Substitutions in a nanobody directed at a bacterial SDR family oxidoreductase

The target was a bacterial oxidoreductase of the short-chain dehydrogenase/reductase (SDR) family. Its site comprised a strand, an adjoining loop and two flanking helices. The binder was a 123-residue nanobody.

Target sequence: MDLGLKGKVAVVTGGTAGIGLATAQAFIDEGAYVAVCGRHLDLLKTALKQLGNNAFGCQTDMTNENEVYGFARQVNDHFGHIDIWVNNVGASFARKDTWYTGKEIDAHYAVNFKSVVMGSQAAIPYLEKQGGVIINVSSLAARCATSGRATLYGPMKAAVVNYTNTLAGEVAAKGIRVLCIMPGFTLTPLVAQTIAPEELNKQVKSCLLRRPAQPEEIAGPIVFLASQQAAYMDAATIEVSGGRNVTLNPGYSYND

Starting nanobody sequence: QVQLQESGGGLVQAGGSLRLSCTASGRTESLEAMGWFRQAPGKDREFVAAIYLLIGRADNAGSVKGRFTISRDNAKNTVYLQMNSLKPEDTAVYYCAANEVNLPFRERYFDYWGQGTQVTVSS

In silico complex, binder last:
Amino acid sequence: MDLGLKGKVAVVTGGTAGIGLATAQAFIDEGAYVAVCGRHLDLLKTALKQLGNNAFGCQTDMTNENEVYGFARQVNDHFGHIDIWVNNVGASFARKDTWYTGKEIDAHYAVNFKSVVMGSQAAIPYLEKQGGVIINVSSLAARCATSGRATLYGPMKAAVVNYTNTLAGEVAAKGIRVLCIMPGFTLTPLVAQTIAPEELNKQVKSCLLRRPAQPEEIAGPIVFLASQQAAYMDAATIEVSGGRNVTLNPGYSYND
Amino acid sequence: QVQLQESGGGLVQAGGSLRLSCTASGRTESLEAMGWFRQAPGKDREFVAAIYLLIGRADNAGSVKGRFTISRDNAKNTVYLQMNSLKPEDTAVYYCAANEVNLPFRERYFDYWGQGTQVTVSS
Repeated sequence: MDLGLKGKVAVVTGGTAGIGLATAQAFIDEGAYVAVCGRHLDLLKTALKQLGNNAFGCQTDMTNENEVYGFARQVNDHFGHIDIWVNNVGASFARKDTWYTGKEIDAHYAVNFKSVVMGSQAAIPYLEKQGGVIINVSSLAARCATSGRATLYGPMKAAVVNYTNTLAGEVAAKGIRVLCIMPGFTLTPLVAQTIAPEELNKQVKSCLLRRPAQPEEIAGPIVFLASQQAAYMDAATIEVSGGRNVTLNPGYSYND
Repeated sequence: QVQLQESGGGLVQAGGSLRLSCTASGRTESLEAMGWFRQAPGKDREFVAAIYLLIGRADNAGSVKGRFTISRDNAKNTVYLQMNSLKPEDTAVYYCAANEVNLPFRERYFDYWGQGTQVTVSS
């Protein structure tokens, strides 16, 4: 299957680690040029060395409006065009024992939703020149609410799903597709280093596949959604969760 | 390691031209950007021009735009700075710099530096 990505320019926000880096690498492996960003120069340099000379990067805080527009401009200046924009920046904060302050609410909004809106708006002028695609990384948390965990994360990721559909309708005539992916439990390097073995065993039992995803297993679907093979997909949300929390009896076939 | 060797500096009259060369040696396959900075006596070092080696896109400081041109010869691991219409204020030590990743052209992002070559423009 030819994905038609050779020579395309793909932006992956926060593409210095985890799903973002795996996605950037997958675009590189398909012959695309890639731009990534991050706040920390050391992590950014490490990612760029891995990705090779077809990658470009900028130090960027995706919650800062001027930095986001500057990032898009620098990518366009470097490669001459932008064809694909993946809004991957996001963070899940620890559950609190107390109610949230306004500042804490603003922080959740800024990193998980504002960053997506700012990235999308910055990308549109470049994407509309030849057509393109925006892919928003949401989460299973958007549909699968979990009391006692990351209370604000789920609502923000649900907002990303809705924003995807609204924006898709607003930019369709510009030749821009807008899509959303909802990853499930993913074994990023950070999670692999910090999760206790008994917690890992507990978490994987909620997945029909009985294992976490590797970052590359989220990256593959993202790259496909950006490809010519997905040209008729628009305003769609794709869950990549290993079947997590989709049936009330997930252990049935395993005789648990 | 990467080593950078500048050449082509010297004394020239105002209005004249010089061509600087910077040749990289060592692990040159890792280099992705090269450029020039300059430092006049008593002043901070400032950006002059740089180029991304793979795609060939270059950028120049506003003060030298239209007068200086950076180019590359990747087969020789060399970048050139063609300096035309030289002015006394162009007098400085010119440093070659290189980096192993593609980032914006800012001084603090360049990991490798040459020893510098003196350019003196007489009035």

Residues were numbered sequentially along each chain, without an antibody numbering scheme. All structures and binding outcomes were computed, and none was tested experimentally. Each trial made substitutions in the baseline, the best nanobody up to that point.

Trial 1 combined E32D in CDR1 with N102G in CDR3. Glu32 had packed against target Asn53 and hydrogen-bonded to its backbone, while Asn102 had bonded to the target backbone at Asn53, Ala55 and Gly57 and touched Phe56 and His78. The predicted effect on binding was detrimental. Asp32 only grazed target Asn53, and Gly102 kept just the backbone bond to target Gly57, suggesting that the smaller residues fell short of their partners.

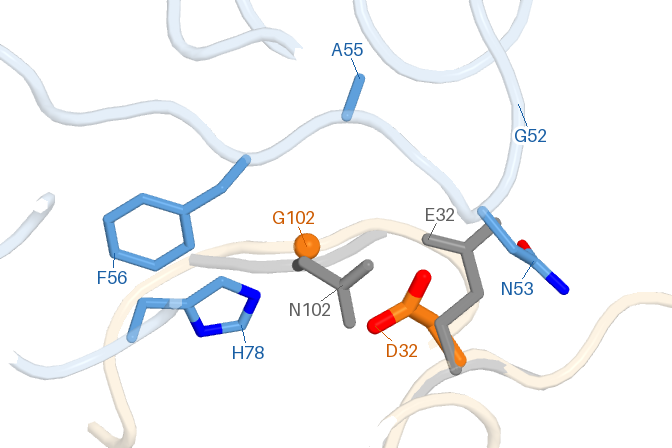
N102G and E32D near target Asn53, Ala55, Phe56 and His78, with old side chains gray, new ones orange and target residues blue. Throughout, dashed lines are the polar contacts of just the one model drawn; the description keeps to bonds found in a majority of the models.

Trial 2 paired E32R, again beside target Asn53, with R108E in CDR3, where arginine had hydrogen-bonded to target Gln59. Set against the baseline, the variant was superior in predicted binding, and both substitutions were carried forward. Arg32 still packed against target Asn53 and Glu108 brushed target Lys45, but both hydrogen bonds disappeared, as did the contact of binder Asn102 with target His78. The contacts did not explain the gain.

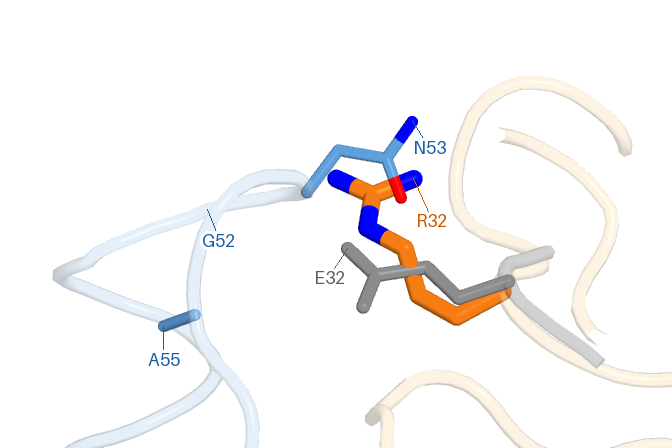
E32R near target Gly52, Asn53 and Ala55.

Trial 3 introduced L54F, N102L and L103H. Leu54 in CDR2 had touched target Asn53, Asn102 had bonded to the target backbone, and Leu103 had nestled among target Leu44, Lys45, Leu48 and Gly57. The substitutions were predicted to make the nanobody bind far worse. No reliable complex emerged, possibly because leucine lacks asparagine's bonding groups and polar histidine suits a leucine-lined patch poorly.

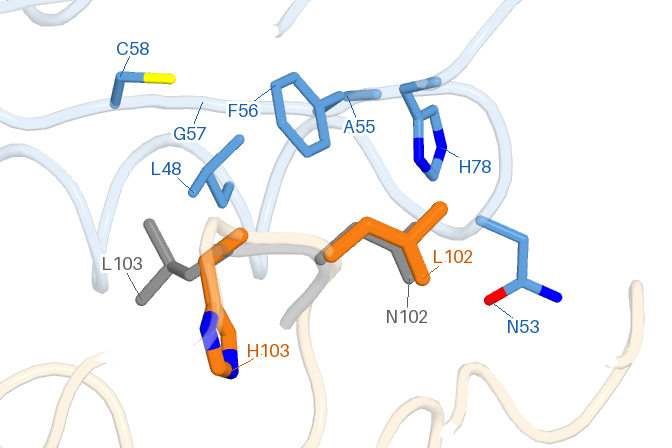
N102L and L103H near target Leu48, Asn53, Phe56 and Gly57.

Trial 4 made S30I, at a CDR1 position without steady target contact, and L54K, where leucine had packed against target Asn53. The pair was likely beneficial for predicted binding and entered the baseline. Lys54 preserved that packing and hydrogen-bonded to target Asn54, while binder Glu100 added packing against target Lys49. Ile30 made no steady contact. Lysine's long stem and polar tip plausibly suited this asparagine loop, although its contribution was not isolated.

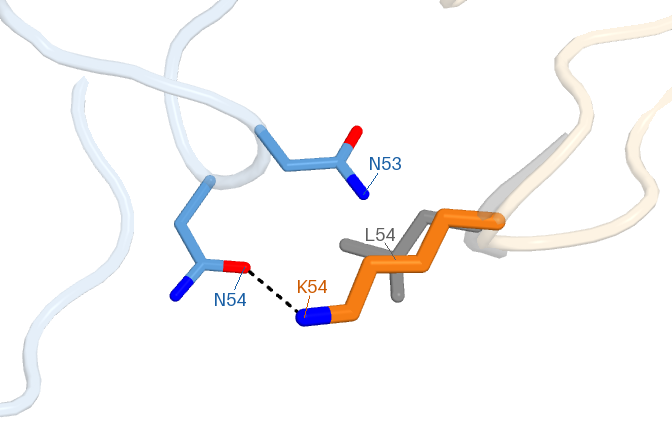
L54K near target Asn53 and Asn54.

Trial 5 combined R32Y, V101N and Y109D. Arg32 had touched target Asn53, Val101 had rested on target Lys45, Leu48 and Lys49, and Tyr109 had packed against target Leu41 and Gln59, hydrogen-bonding to the latter. Predicted binding went down sharply. The complex could not be modelled confidently, perhaps because two small polar residues replaced CDR3 side chains that had covered nonpolar surface.

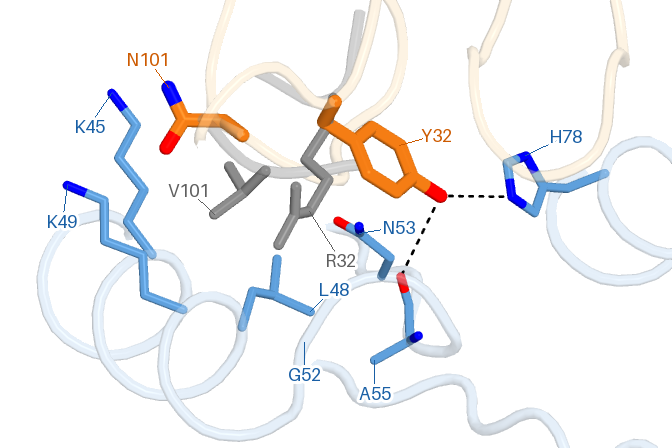
V101N and R32Y near target Lys45, Leu48, Lys49 and Asn53.

Trial 6 tested A33G in CDR1 and A58T in CDR2, where neither alanine had steadily touched the target. The computed effect on binding was roughly neutral, and the baseline was retained. The replacements also made no steady contact, consistent with positions outside the interface.

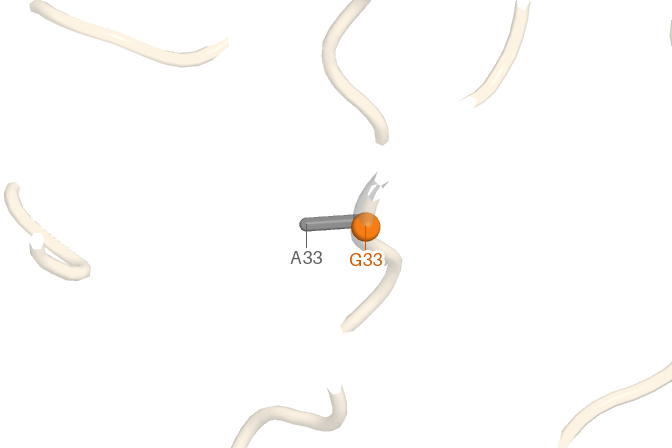
A33G, with no target residue close enough to be drawn.

Trial 7 joined I55F to N102L. Ile55 in CDR2 had packed against target His78, and Asn102 had bonded to the target's loop and strand. The variant's predicted binding was far inferior to the baseline's. Phe55 shifted to target Tyr33 and Phe79, while Leu102 packed against target Ala55 and Phe56 but lost the bonds to Asn53 and Ala55. Binder Tyr52 and Tyr109 also lost packing. Added nonpolar bulk apparently could not replace the original fit.

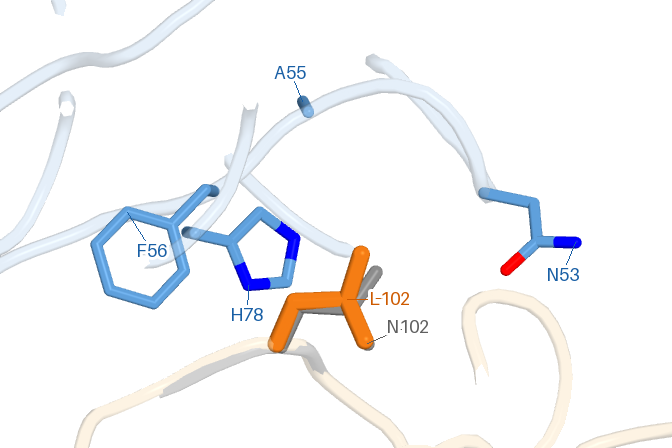
N102L near target Asn53, Ala55, Phe56 and His78.

Trial 8 made R32K and Y52R. Arg32 had touched target Asn53, and Tyr52 in CDR2 had packed against target Phe56 and His78. In the model, the pair made the nanobody bind much worse. Lys32 kept its contact, but Arg52 reached only target His78. Binder Lys54 lost its hydrogen bond and binder Ile55 its packing, suggesting that the aromatic ring had helped seat CDR2.

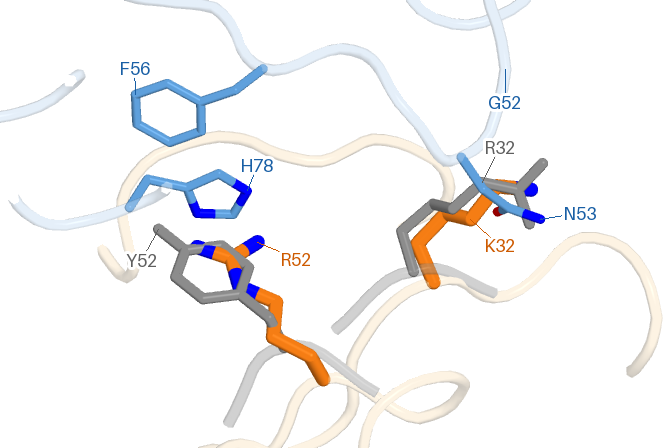
Y52R and R32K near target Asn53, Phe56 and His78.

Trial 9 introduced K54A and Y109N, replacing side chains that had hydrogen-bonded to target Asn54 and Gln59, respectively. These were likely detrimental to predicted binding. Ala54 still packed against target Asn53, whereas Asn109 merely skimmed target Leu41 and Lys45. Both hydrogen bonds were gone, probably because the shorter residues could not span the gaps.

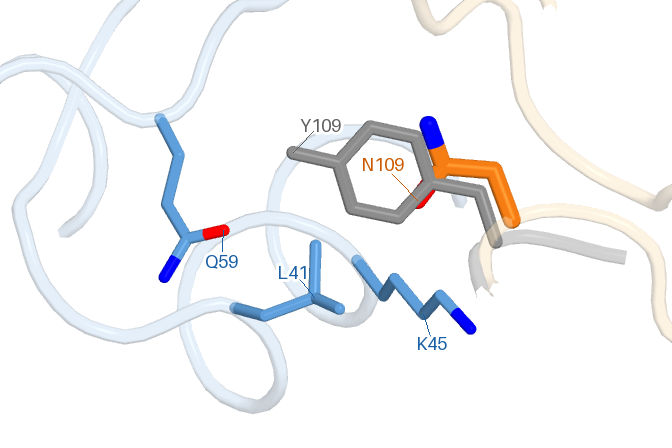
Y109N near target Leu41, Lys45 and Gln59.

Trial 10 combined R32K, Y52W and R57L. Arg32 had touched target Asn53, and Tyr52 target Phe56 and His78. Arg57 in CDR2 had packed against target Asp77 and His78 and bonded to both backbones. Predicted binding fell steeply. No dependable placement was found; tryptophan may have crowded the site, and leucine cannot donate arginine's hydrogen bonds.

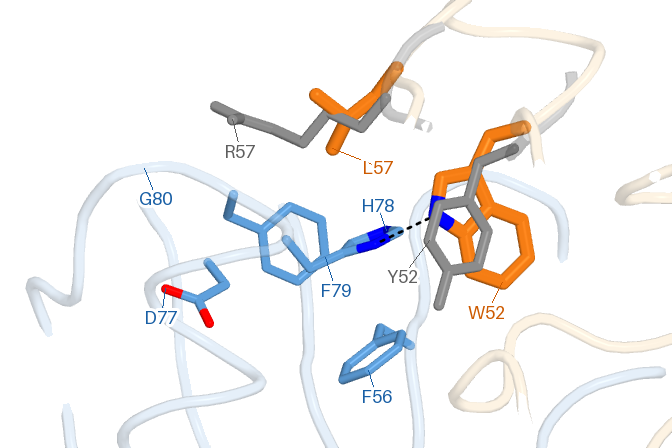
R57L and Y52W near target Phe56, Asp77 and His78.

Trial 11 paired N102F with Y109M. Asn102 had bonded to the target backbone, and Tyr109 had engaged target Leu41 and Gln59. The predicted effect on binding was strongly detrimental. The binding mode became uncertain, plausibly because neither new side chain could reproduce the original hydrogen bonds.

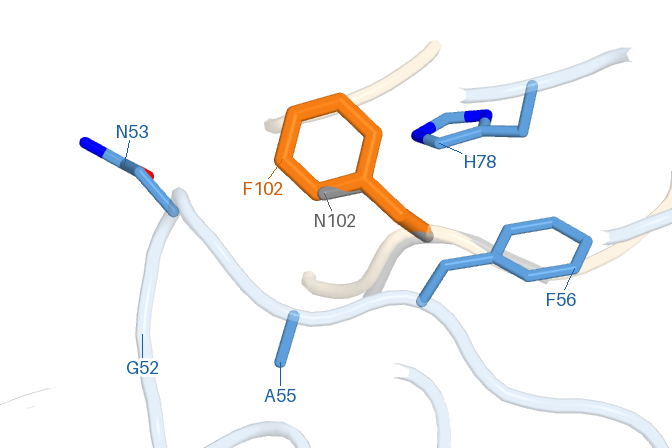
N102F near target Asn53, Ala55, Phe56 and His78.

Trial 12 made I55T, R57H and P104K. Ile55 had touched target His78, Arg57 had bonded to target Asp77 and His78, and Pro104 in CDR3 had packed against target Phe56 and Cys58. Compared with the baseline, modelled binding was far inferior. Thr55 made only faint contact, and His57 kept its packing but bonded only to target Asp77. Lys104 left proline's partners, touching target Gln74 and forming a backbone bond with target Gly57. Neither this nor a new bond from binder Asn102 to target Asn53 appeared to offset the lost packing and proline rigidity.

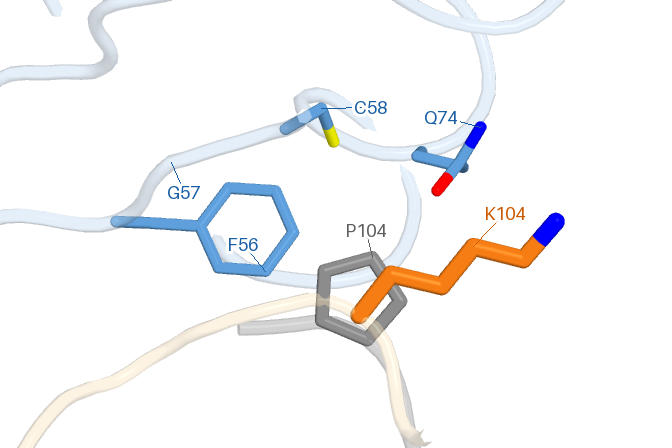
P104K near target Phe56, Gly57, Cys58 and Gln74.

Trial 13 introduced R32P, L103Q and Y109D. Arg32 had touched target Asn53, Leu103 had filled the patch around target Leu44 and Leu48, and Tyr109 had engaged target Leu41 and Gln59. The set was predicted to make the nanobody bind far worse. Pro32 kept its contact, but Gln103 retained only target Leu48. Asp109 formed a salt bridge with target Lys45 while binder Asp111 lost its own, and binder Lys54 and Glu100 lost packing. An exchanged salt bridge probably could not repay the lost nonpolar contact.

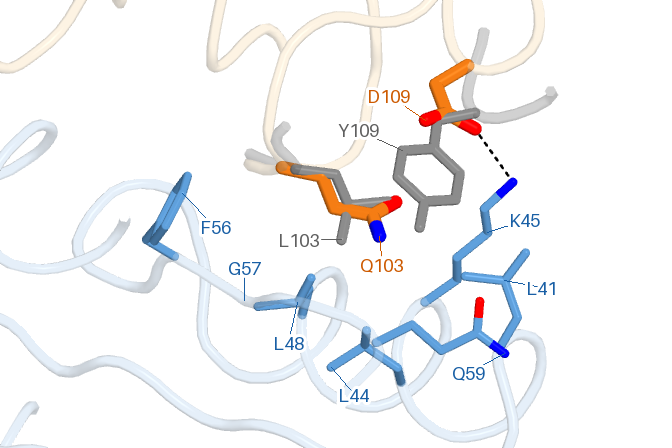
L103Q and Y109D near target Leu41, Leu44, Lys45, Leu48 and Gln59.

Trial 14 paired Y52R with E100D. Tyr52 had packed against target Phe56 and His78, and Glu100 in CDR3 had packed against and salt-bridged target Lys49. The pair was likely unfavorable for predicted binding. Asp100 kept the salt bridge without the packing. Arg52 again lost target Phe56, and binder Lys54 and Ile55 lost the same contacts as in trial 8, strengthening the inference that CDR2 relied on the ring.

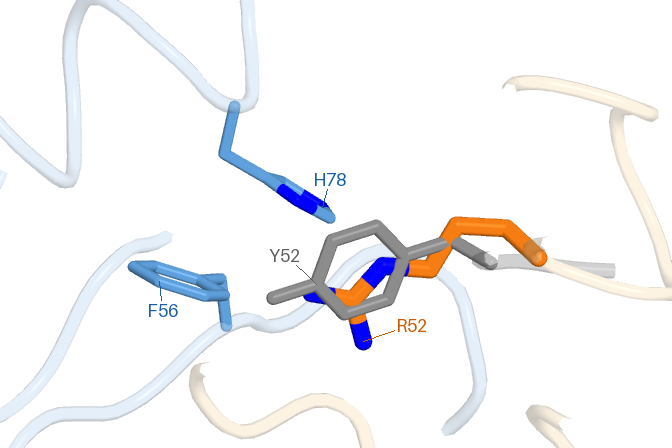
Y52R near target Phe56 and His78.

Trial 15 combined N102F, L103M and P104T, replacing consecutive residues that had lain along the target strand from Ala55 to Cys58 and against the neighboring helix. Computed binding dropped greatly. No trustworthy complex was obtained, perhaps because the segment lost both its side-chain hydrogen bonds and its proline constraint.

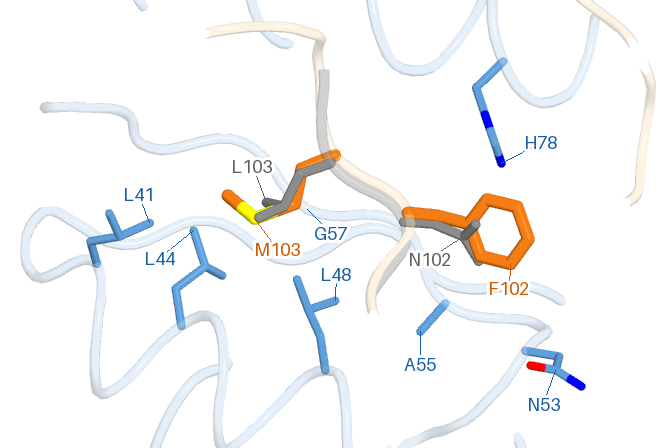
L103M and N102F near target Leu44, Leu48, Asn53 and Ala55.

Trial 16 made R57Y and N102Q. Arg57 had bonded to the target backbone at Asp77 and His78, and Asn102 at Asn53, Ala55 and Gly57. The modelled effect on binding was severely detrimental. Gln102 kept those bonds and added packing and a bond to target His78. Tyr57, however, only packed against target Asp77, and binder Lys54 lost its hydrogen bond. This pointed toward the loss of arginine, although a cost from the longer glutamine could not be excluded.

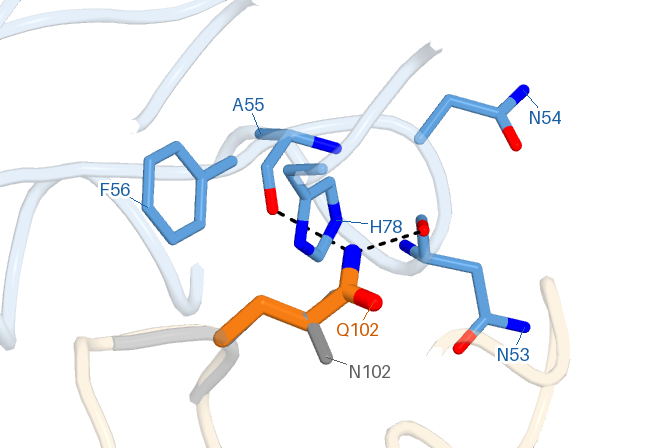
N102Q near target Asn53, Ala55, Phe56 and His78.

Trial 17 introduced Y52F, N99M and R106K. Tyr52 had packed against target Phe56 and His78, while Asn99 and Arg106 in CDR3 had made no steady target contact. Against the baseline, predicted binding was superior, and all three were kept. Phe52 preserved both contacts, suggesting that the hydroxyl was dispensable, and Met99 and Lys106 remained without steady partners. The contacts left the gain unexplained.

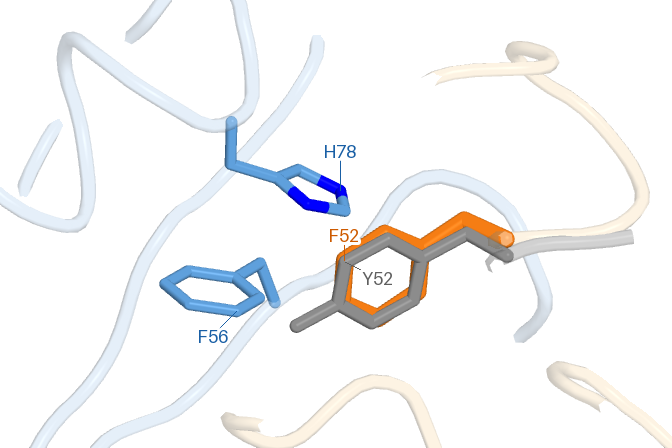
Y52F near target Phe56 and His78.

The best design overall carried S30I, E32R, Y52F, L54K, N99M, R106K and R108E. Its interface was modelled with confidence, and its predicted binding was far better than that of the starting nanobody.

Final nanobody sequence: QVQLQESGGGLVQAGGSLRLSCTASGRTEILRAMGWFRQAPGKDREFVAAIFLKIGRADNAGSVKGRFTISRDNAKNTVYLQMNSLKPEDTAVYYCAAMEVNLPFKEEYFDYWGQGTQVTVSS

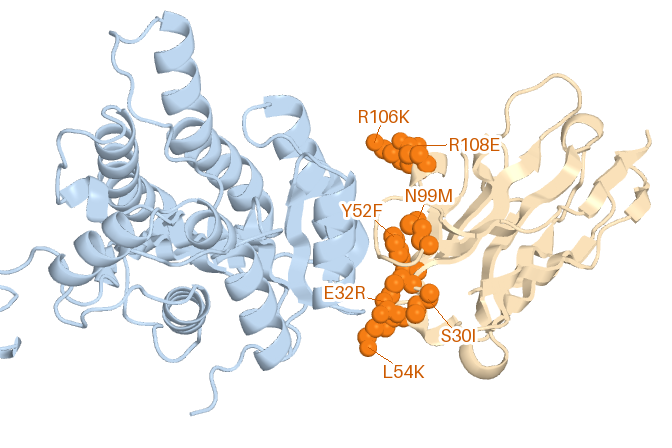
The whole final complex, with the target pale blue, the binder pale orange and side chains that differ from the start as orange spheres.

Because substitutions were always tested together, preferences at single positions remained inferences. The predictions favored a CDR3 that followed the target strand, with a small amide at binder position 102 bonding to the target backbone and Pro104 against target Phe56 and Cys58. Nonpolar Val101 and Leu103 covered the helix around target Leu48, Tyr109 reached target Leu41 and Gln59, and acidic Glu100 and Asp111 paired with target Lys49 and Lys45.

In CDR2, the predictions favored a phenyl-sized ring at position 52 against target Phe56 and His78, Ile55 beside target His78, and long hydrogen-bond donors, Lys54 and Arg57, toward target Asn54 and the Asp77–His78 backbone. They disfavored designs that replaced binder Asn102 or Arg57, put arginine or tryptophan at position 52, or placed polar residues at 101, 103 or 104 or short ones at 109.